# Side-chain changes in a nanobody against an OCP N-terminal domain protein

The surface covered by the nanobody consisted of a short exposed strand, the loop following it, and neighbouring helices bearing both hydrophobic and charged side chains. It belonged to an OCP N-terminal domain-containing protein from Nostocales. All structures and binding effects described here were computed, and none was tested in the laboratory.

Target sequence: MTYTVDETTRPALERFQRFDVDTQLALLWYGYLDLKPQLNPAPPNSVDTPARAVFDHIQDLSQQEQLQAQRDLIKGGSGEINRGYNALSPNAKLEVWLLLAQGMENGTIIPMPSDYQLPNGTEEFTAQVKKLEFDQRLNFMLTAVQAMG

Starting nanobody: QVQLQESGGGLVQPGGSLRLSCAASGFTFSDVAMSWVRQAPGEGREWVSGIYAGGGGTDYADSVKGRFTIARDNVKNTLYLLMDSLKSDDTAVYYCAKSLFSLIILSGYAFDSWGQGTQVTVSS

Computed backbone of the complex, before any changes:
Amino acid sequence: MTYTVDETTRPALERFQRFDVDTQLALLWYGYLDLKPQLNPAPPNSVDTPARAVFDHIQDLSQQEQLQAQRDLIKGGSGEINRGYNALSPNAKLEVWLLLAQGMENGTIIPMPSDYQLPNGTEEFTAQVKKLEFDQRLNFMLTAVQAMG
Amino acid sequence: QVQLQESGGGLVQPGGSLRLSCAASGFTFSDVAMSWVRQAPGEGREWVSGIYAGGGGTDYADSVKGRFTIARDNVKNTLYLLMDSLKSDDTAVYYCAKSLFSLIILSGYAFDSWGQGTQVTVSS
């Protein structure tokens, strides 16, 4: 089944897209933490895939360049990483973000600052998303990341 | 369109073995993580085992670890589950499931496609 924006997730998606880029990055990180108990990453000897290739390109950058690459994915851009991302299926696009978040945890991708706080105005949005069923939250993320690149 | 067809189920005594197969078509099989999921009578679906794209690593639920082996044949586009030391608790319909991702498995969730299932019954 291809993903679609349903009426339950549409208001959350529209609100998410109005946040600034760095707030969207932070919200993607918290979305990853929500999914994390259900995620099982591949072992180190995994084969290359299109999503892995985009992730590897970002990982090879300096940490500040990694952050900028993530911003450029959210804003849209014309660089090589953006072109690789834009060629991906919706599932592969979300997989890139999940790989990035795993990298943030293990230190190969620039981590979330330990003192980071979400801006005022995000509380209603996060409460709205937490009311969704897990499959709806996953569909929200798939839809959000497909709009990026 | 994605098609998944399970086979190899049956009636077996406790301690016995079975090998399940799942024929896959309609997608690039080797690019996708695959799972086995089971549903016992009157219960929800339980993730059993997964194998990552390309024949990479494998993962297992604690309840089957050491007894079940998942494998894939990327030439024949077939997923397997070798089940040893079967117990009555293993009685279920077993489903082959296509994951959303290549290198990540969402256990118990978010599979694109399912087969019709094959019944495994373990009884004396």
């Amino acid at each position: 089944m291809t993903y679609t924006v349903d009426e339950t997730t549409r208001p959350a998606l529209e609100r998410f897209q109005r946040f600034d880029v760095d707030t969207q990055l932070a919200l993607l990180w918290y979305g990853y933490l929500d999914l994390k108990p259900q995620l099982n990453p591949a072992p180190p000897n995994s084969v290359d895939t299109p999503a892995r290739a985009v992730f590897d390109h970002i990982q090879d950058l300096s940490q500040q360049e990694q952050l900028q690459a993530q911003r450029d994915l959210i804003k849209g851009g014309s660089g090589e990483i953006n072109r690789g991302y834009n060629a991906l299926s919706p599932n592969a696009k979300l997989e890139v973000w999940l790989l990035l978040a795993q990298g943030m945890e293990n230190g190969t991708i620039i981590p979330m600052p330990s003192d980071y706080q979400l801006p005022n105005g995000t509380e209603e949005f996060t409460a709205q998303v937490k009311k969704l069923e897990f499959d709806q939250r996953l569909n929200f993320m798939l839809t959000a990341v497909q709009a990026m690149g | 369109q994605v098609q998944l067809q399970e086979s190899g189920g049956g009636l077996v005594q406790p301690g016995g073995s079975l090998r399940l197969s799942c024929a896959a078509s309609g997608f690039t099989f080797s690019d996708v993580a695959m799972s086995w999921v089971r549903q016992a009578p009157g219960e929800g679906r339980e993730w059993v085992s997964g194998i990552y794209a390309g024949g990479g690593g494998t993962d297992y639920a604690d309840s089957v670890k050491g007894r079940f082996t998942i494998a894939r044949d990327n030439v024949k586009n077939t997923l397997y589950l070798l089940m040893d030391s079967l117990k009555s608790d293993d009685t279920a319909v077993y489903y082959c499931a296509k994951s959303l991702f290549s290198l990540i498995i969402l256990s118990g969730y978010a599979f694109d496609s399912w087969g019709q299932g094959t019944q495994v019954t373990v009884s004396s």

Residues are numbered sequentially along each chain, not by an antibody scheme. Each mutant was built from, and compared with, the best design so far, called the incumbent.

## 1. L106N

Leu106, in the binder's CDR3, lay against target Gln38, Leu39 and Leu138. Changing it to asparagine weakened the modelled interaction, and the starting design was retained. No reliable binding arrangement emerged, possibly because a polar amide was poorly suited to the space beside two leucines.

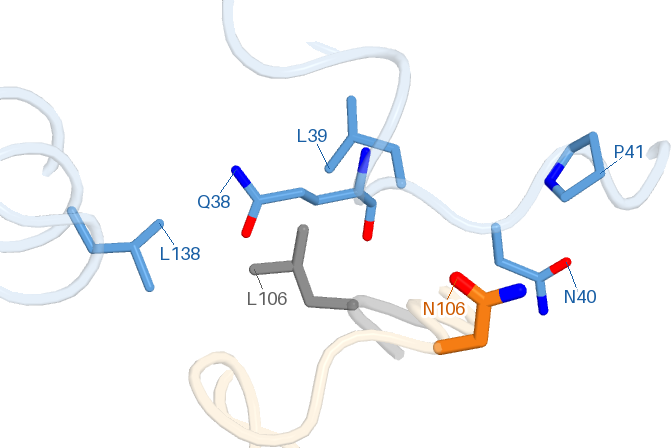
L106N near target Gln38, Leu39 and Leu138, with the old side chain gray, the new one orange and target residues blue. Only one of the repeated predictions is pictured each time, with dashes for its possible hydrogen bonds; the text goes by what most predictions agree on, which may be fewer bonds.

## 2. I105P

Proline replaced CDR3 Ile105, whose backbone hydrogen-bonded to that of target Asn40. The modelled interaction became weaker, and the mutant could not be placed with confidence. Proline lacks an amide hydrogen and restricts the main chain, either of which could have disturbed pairing with the target strand.

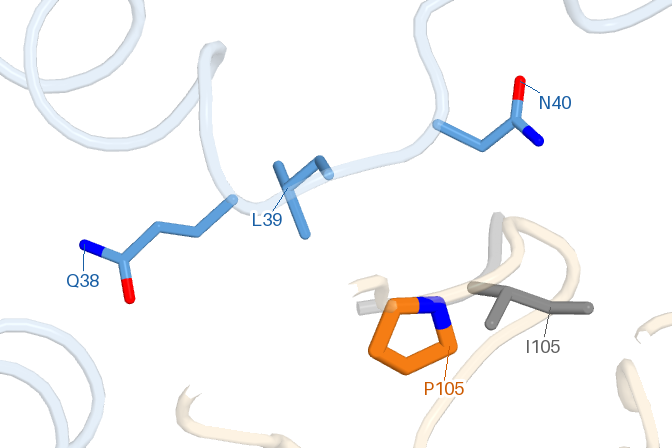
I105P beside target Gln38, Leu39 and Asn40.

## 3. L103E

CDR3 Leu103 touched target Ala42 and Arg52, while its backbone hydrogen-bonded to Ala42 and Glu95. With glutamate here, the modelled interaction grew far stronger, and this mutant became the incumbent.

Glu103 kept both backbone bonds, rested against target Val47 and Leu99, and formed a salt bridge with Arg52. Giving the arginine an oppositely charged partner apparently outweighed any repulsion from nearby Glu95.

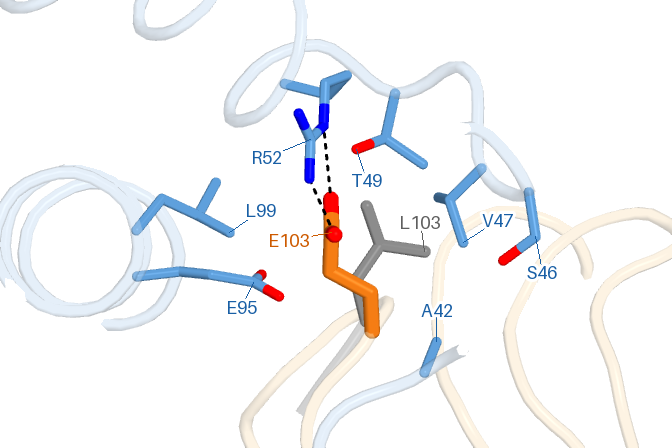
L103E among target Ala42, Val47, Arg52, Glu95 and Leu99.

## 4. A53P/G55L/E103Q

In CDR2, Ala53 grazed target Ser46, Val47 and Thr49, and Gly55 just reached Ser46. They became proline and leucine, while Glu103, the partner of target Arg52, became glutamine. The modelled interaction was much weaker, with no dependable pose. Neutralising the salt bridge was a plausible cause, but stiffening or crowding CDR2 could also have contributed.

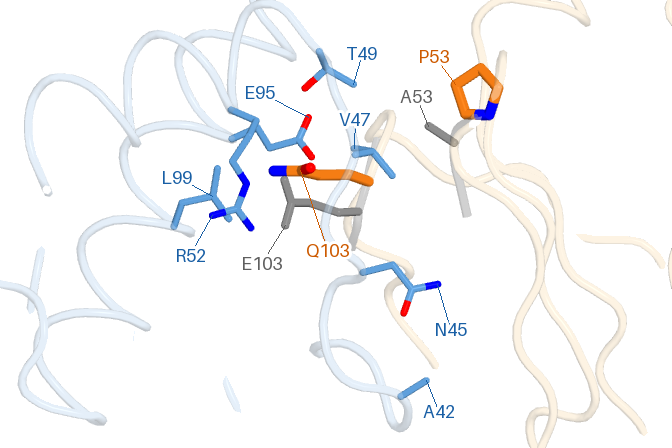
E103Q and A53P with target Val47, Thr49, Arg52 and Glu95.

## 5. Y109K

Lysine was substituted for CDR3 Tyr109, which in the incumbent leaned on target Phe134 and Asp135. This strengthened the modelled interaction, and the change was carried forward. Lys109 made no persistent contact with the target, so the contacts did not explain the gain.

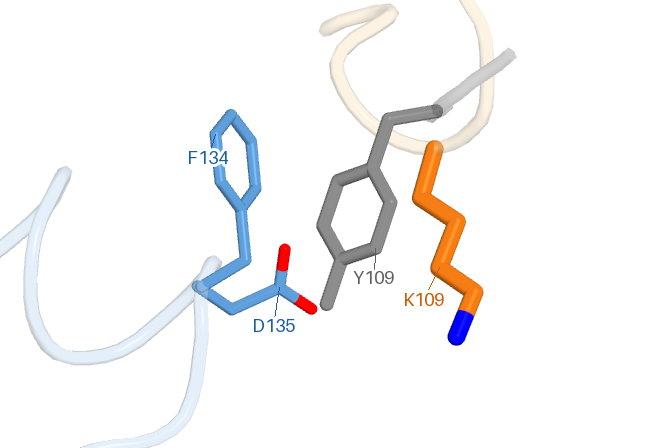
Y109K alongside target Phe134 and Asp135.

## 6. V32Y

Val32 in CDR1, which had no stable contact with the target, was enlarged to tyrosine. A large weakening of the modelled interaction followed, and the complex was no longer reliably predicted. With no direct contact to lose, the cause was unclear, although the ring may have displaced neighbouring binder loops.

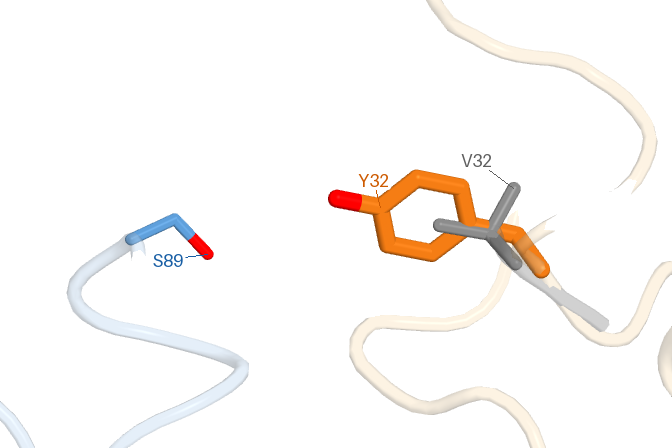
V32Y shown with target Ser89.

## 7. G56Y/L100Y/K109Y

Three binder residues became tyrosine. Gly56 in CDR2 had brushed target Ala42, Pro43 and Val47. In CDR3, Leu100 had touched target Asn91 and Leu138, with a backbone hydrogen bond to Asn91, and Lys109 had lacked a regular partner. Together the changes made the modelled interaction stronger, and all three passed into the new incumbent.

Tyr100 preserved the leucine's contacts and also reached target Leu142, whereas neither Tyr56 nor the restored Tyr109 engaged the target consistently. Binder Leu106 exchanged target Gln38 and Leu39 for Phe134, which binder Ala110 now touched too. Wider hydrophobic coverage may have helped, but this mutant alone could not apportion the credit.

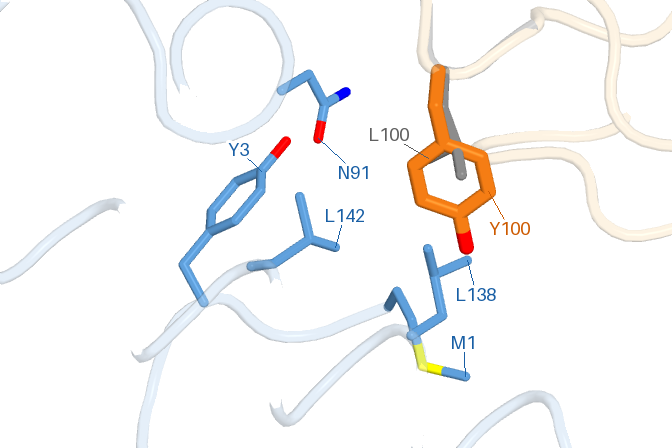
L100Y near target Asn91, Leu138 and Leu142.

## 8. S102F

CDR3 Ser102 sat against target Thr49 and hydrogen-bonded to both Thr49 and Glu95. Phenylalanine in its place left the modelled interaction far weaker and the pose uncertain. The change removed a hydroxyl group and probably forced a bulky ring into a small polar site.

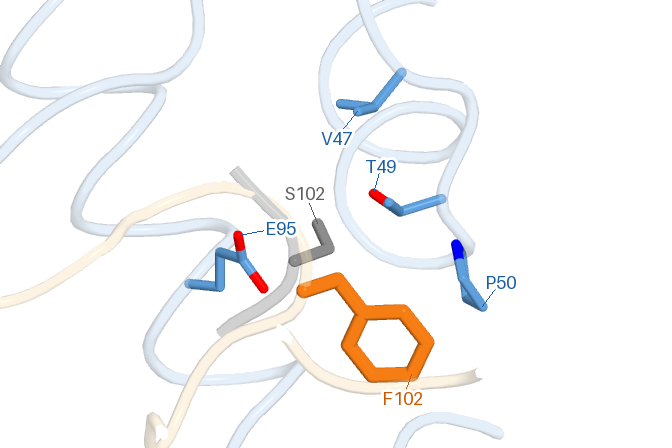
S102F with target Val47, Thr49, Pro50 and Glu95.

## 9. Y100V

Valine replaced binder Tyr100, which spanned target Asn91, Leu138 and Leu142. The modelled interaction weakened sharply, and no trustworthy complex was obtained. Valine is short and branches next to the backbone, so it may have failed to reach the leucines or altered the shape of CDR3.

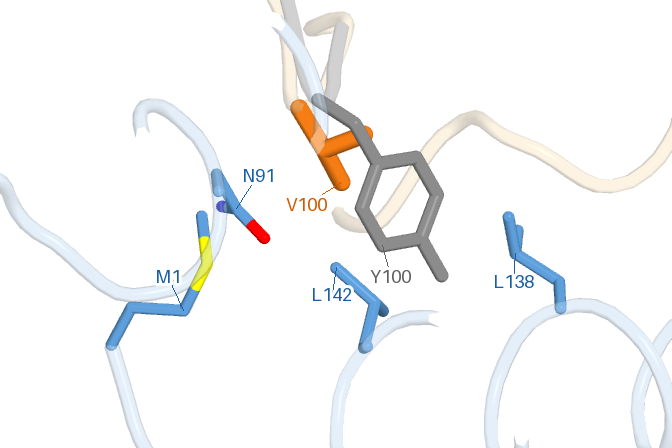
Y100V beside target Asn91, Leu138 and Leu142.

## 10. D31Y/Y52V/F101S

This mutant altered all three CDRs. Asp31 lightly touched target Thr49 and Pro50; Tyr52 hydrogen-bonded to the backbone of target Asn40 and Pro41 and covered Pro41 to Pro43; Phe101 nestled among target Asn91, Leu94, Glu95 and Leu98. The combination gave a much weaker modelled interaction, without a credible pose. Losing two well-packed aromatic rings was the likeliest explanation, though the individual effects could not be separated.

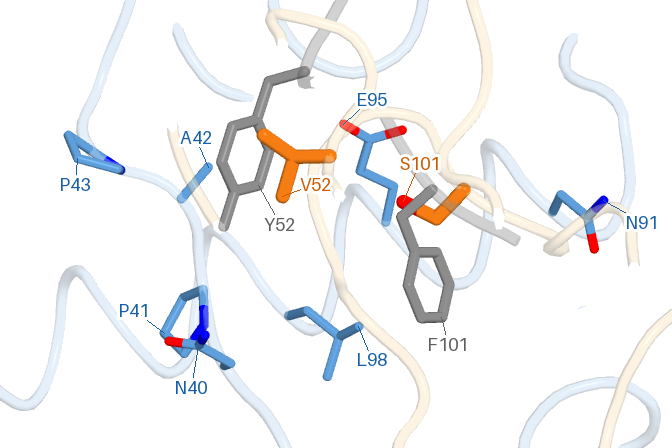
Y52V and F101S with target Asn40 to Pro43, Asn91, Glu95 and Leu98.

## 11. F101W

Binder Phe101, seated against target Asn91, Leu94, Glu95 and Leu98, was changed to tryptophan. The modelled interaction became far weaker.

Trp101 retained those neighbours, added target Leu138 and hydrogen-bonded to the backbone of Asn91. However, binder Tyr100 lost target Leu142, and binder Leu106 lost Leu138. The larger ring seemed to gain its contacts at the expense of the surrounding fit.

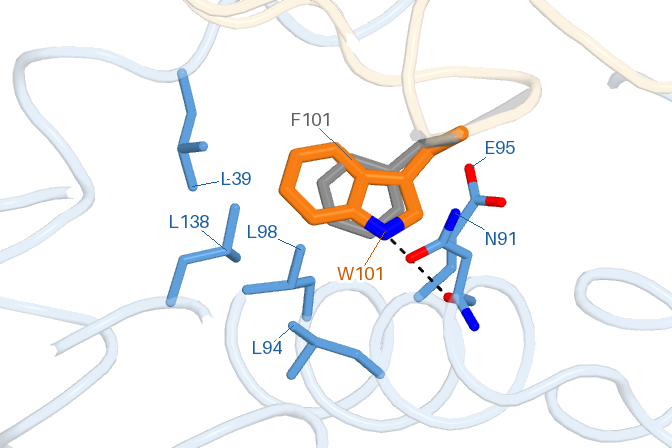
F101W among target Asn91, Leu94, Glu95, Leu98 and Leu138.

## 12. Y52A

Alanine took the place of CDR2 Tyr52, which lay over target Pro41, Ala42 and Pro43 and bonded to the backbone of Asn40 and Pro41. This single change greatly weakened the modelled interaction and left the binder's placement unresolved. A methyl group presumably could replace neither the ring's packing against the prolines nor the hydroxyl's hydrogen bonds.

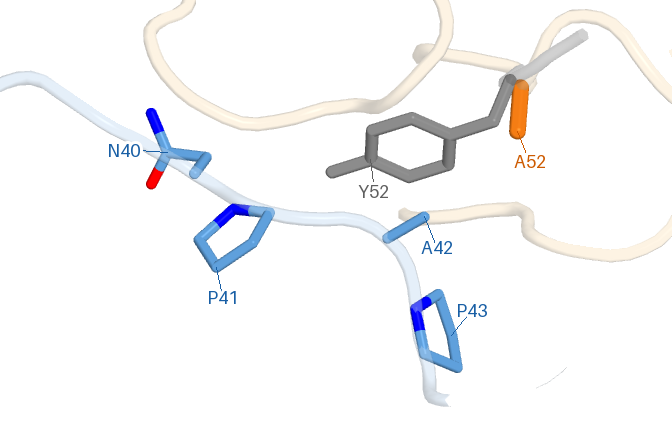
Y52A laid onto the incumbent's pose, with target Asn40, Pro41, Ala42 and Pro43.

## 13. F101I/I104L/I105V

Three hydrophobic CDR3 residues were exchanged for others. Phe101 contacted the target helix between Asn91 and Leu98, Ile104 touched target Leu39 and Leu98, and Ile105 paired through its backbone with target Asn40. The result was a far weaker modelled interaction and no reliable pose. Hydrophobicity alone appeared insufficient, suggesting that shape mattered at one or more of these positions.

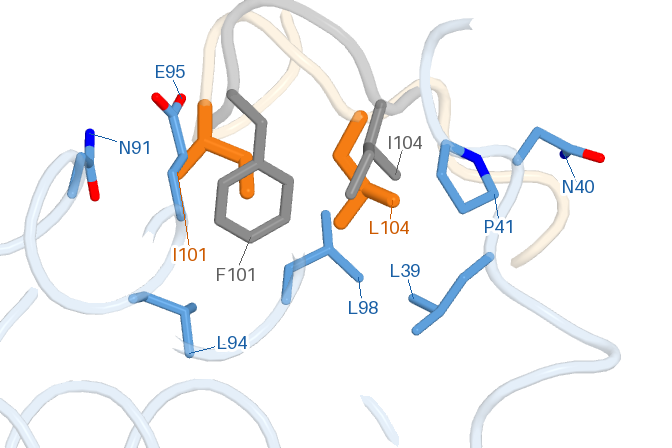
I104L and F101I near target Leu39, Asn91, Leu94 and Leu98.

## 14. E103G

Glycine removed the side chain of binder Glu103, which paired with target Arg52 and touched Leu99. The modelled interaction lost much of its strength.

The backbone bonds to target Ala42 and Glu95 survived, but the salt bridge and Leu99 contact disappeared. Elsewhere, binder Asp112 gained a hydrogen bond to target Asn91, and binder Leu106 parted from target Phe134. The comparison suggested that the glutamate side chain contributed substantially beyond the backbone pairing.

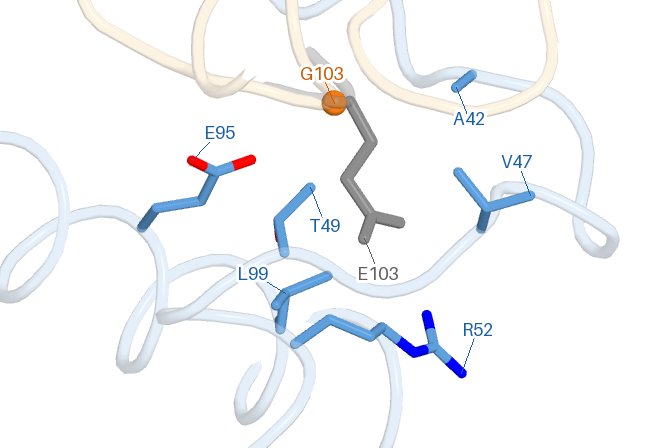
E103G with target Ala42, Arg52, Glu95 and Leu99.

## 15. F101K

Lysine was introduced at binder Phe101, whose ring met target Asn91, Leu94, Glu95 and Leu98. The modelled interaction was far weaker, and no convincing arrangement was found. Any attraction to Glu95 probably failed to offset losing the ring and placing a charge beside two leucines.

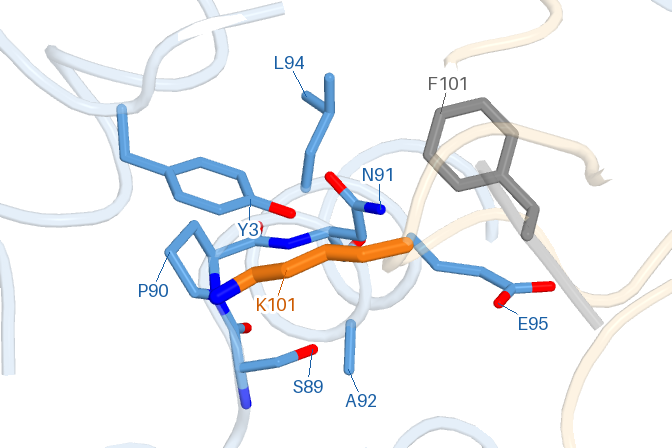
F101K superimposed on the incumbent's pose, near target Asn91, Leu94 and Glu95.

## 16. Y100L

Binder Tyr100, in contact with target Asn91, Leu138 and Leu142, was returned to leucine. The reversal weakened the modelled interaction, so tyrosine stayed.

Leu100 kept Asn91 and Leu138 but fell short of Leu142. Binder Leu106 went back to target Gln38 and Leu39, and binder Tyr109 replaced Leu106 and Ala110 against target Phe134. By isolating one change from mutant 7, this comparison supported a benefit from Tyr100 itself. The predicted order of tyrosine, leucine and then valine was consistent with a need for reach.

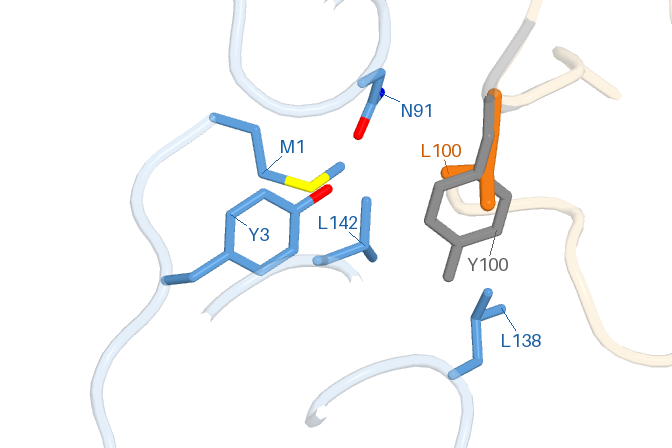
Y100L alongside target Asn91, Leu138 and Leu142.

## 17. E103F

Phenylalanine replaced binder Glu103, which bridged to target Arg52 and lay close to Glu95 and Leu99. The modelled interaction weakened greatly, and the pose became indeterminate. Like the original leucine, phenylalanine offered no countercharge to the arginine, and its bulk may have been a further burden.

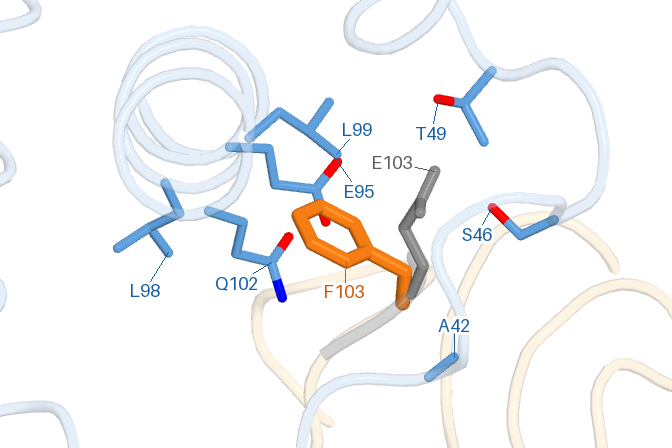
E103F among target Ala42, Thr49, Glu95, Leu98 and Leu99.

## 18. E103N

Binder Glu103, with its salt bridge to target Arg52 and contact with Leu99, was changed to the shorter, neutral asparagine. A much weaker modelled interaction resulted.

Asn103 maintained the backbone bonds and touched target Val47 and Glu95, but did not engage Arg52. Binder Phe101 traded target Asn91 for Leu138, and binder Ser102 and Ile105 lost hydrogen bonding to target Thr49 and, in part, Asn40, respectively. New contacts from binder Asp59 to target Asn40 and binder Ala110 to target Asp135 did not compensate. Polarity apparently could not substitute for glutamate's charge and length.

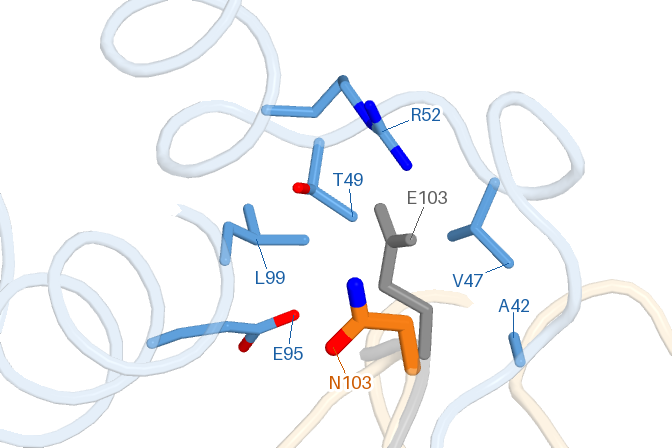
E103N near target Ala42, Val47, Arg52 and Glu95.

## The preferred design and the target's requirements

The best design was mutant 7, which differed from the start by G56Y/L100Y/L103E and had a far stronger modelled interaction, with a confidently predicted interface.

Final nanobody: QVQLQESGGGLVQPGGSLRLSCAASGFTFSDVAMSWVRQAPGEGREWVSGIYAGGYGTDYADSVKGRFTIARDNVKNTLYLLMDSLKSDDTAVYYCAKSYFSEIILSGYAFDSWGQGTQVTVSS

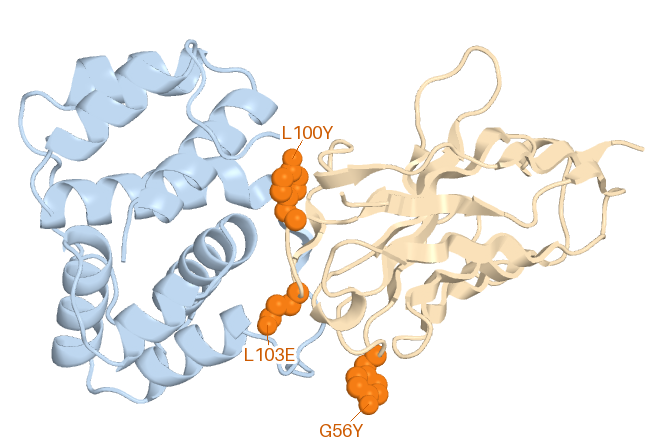
The whole final complex, with the target pale blue, the binder pale orange and side chains that differ from the start as orange spheres.

The predictions favoured an interface carried by CDR3 residues 100 to 107, supported by CDR2 Tyr52 against target Asn40 to Pro43. At binder position 103 they preferred glutamate, the only residue tried there that could form a salt bridge with target Arg52. Along the target helices they favoured a tyrosine at 100 long enough to reach Leu142, a phenylalanine at 101 against Leu94 and Leu98, and a small, hydrogen-bonding serine at 102. Binder Ile104 and Leu106 supplied further hydrophobic packing, while the backbones of Glu103, Ile105 and Ser107 paired with target Ala42, Asn40 and Gln38. No separate benefit was established for binder Tyr56.

The models argued against removing the ring at 52, shortening 100, enlarging or charging 101, adding bulk at 32 or 102, and giving up the negative charge at 103. They also disfavoured proline at 105, where the backbone met the target strand, and a polar amide at 106, where the target presented a largely hydrophobic surface.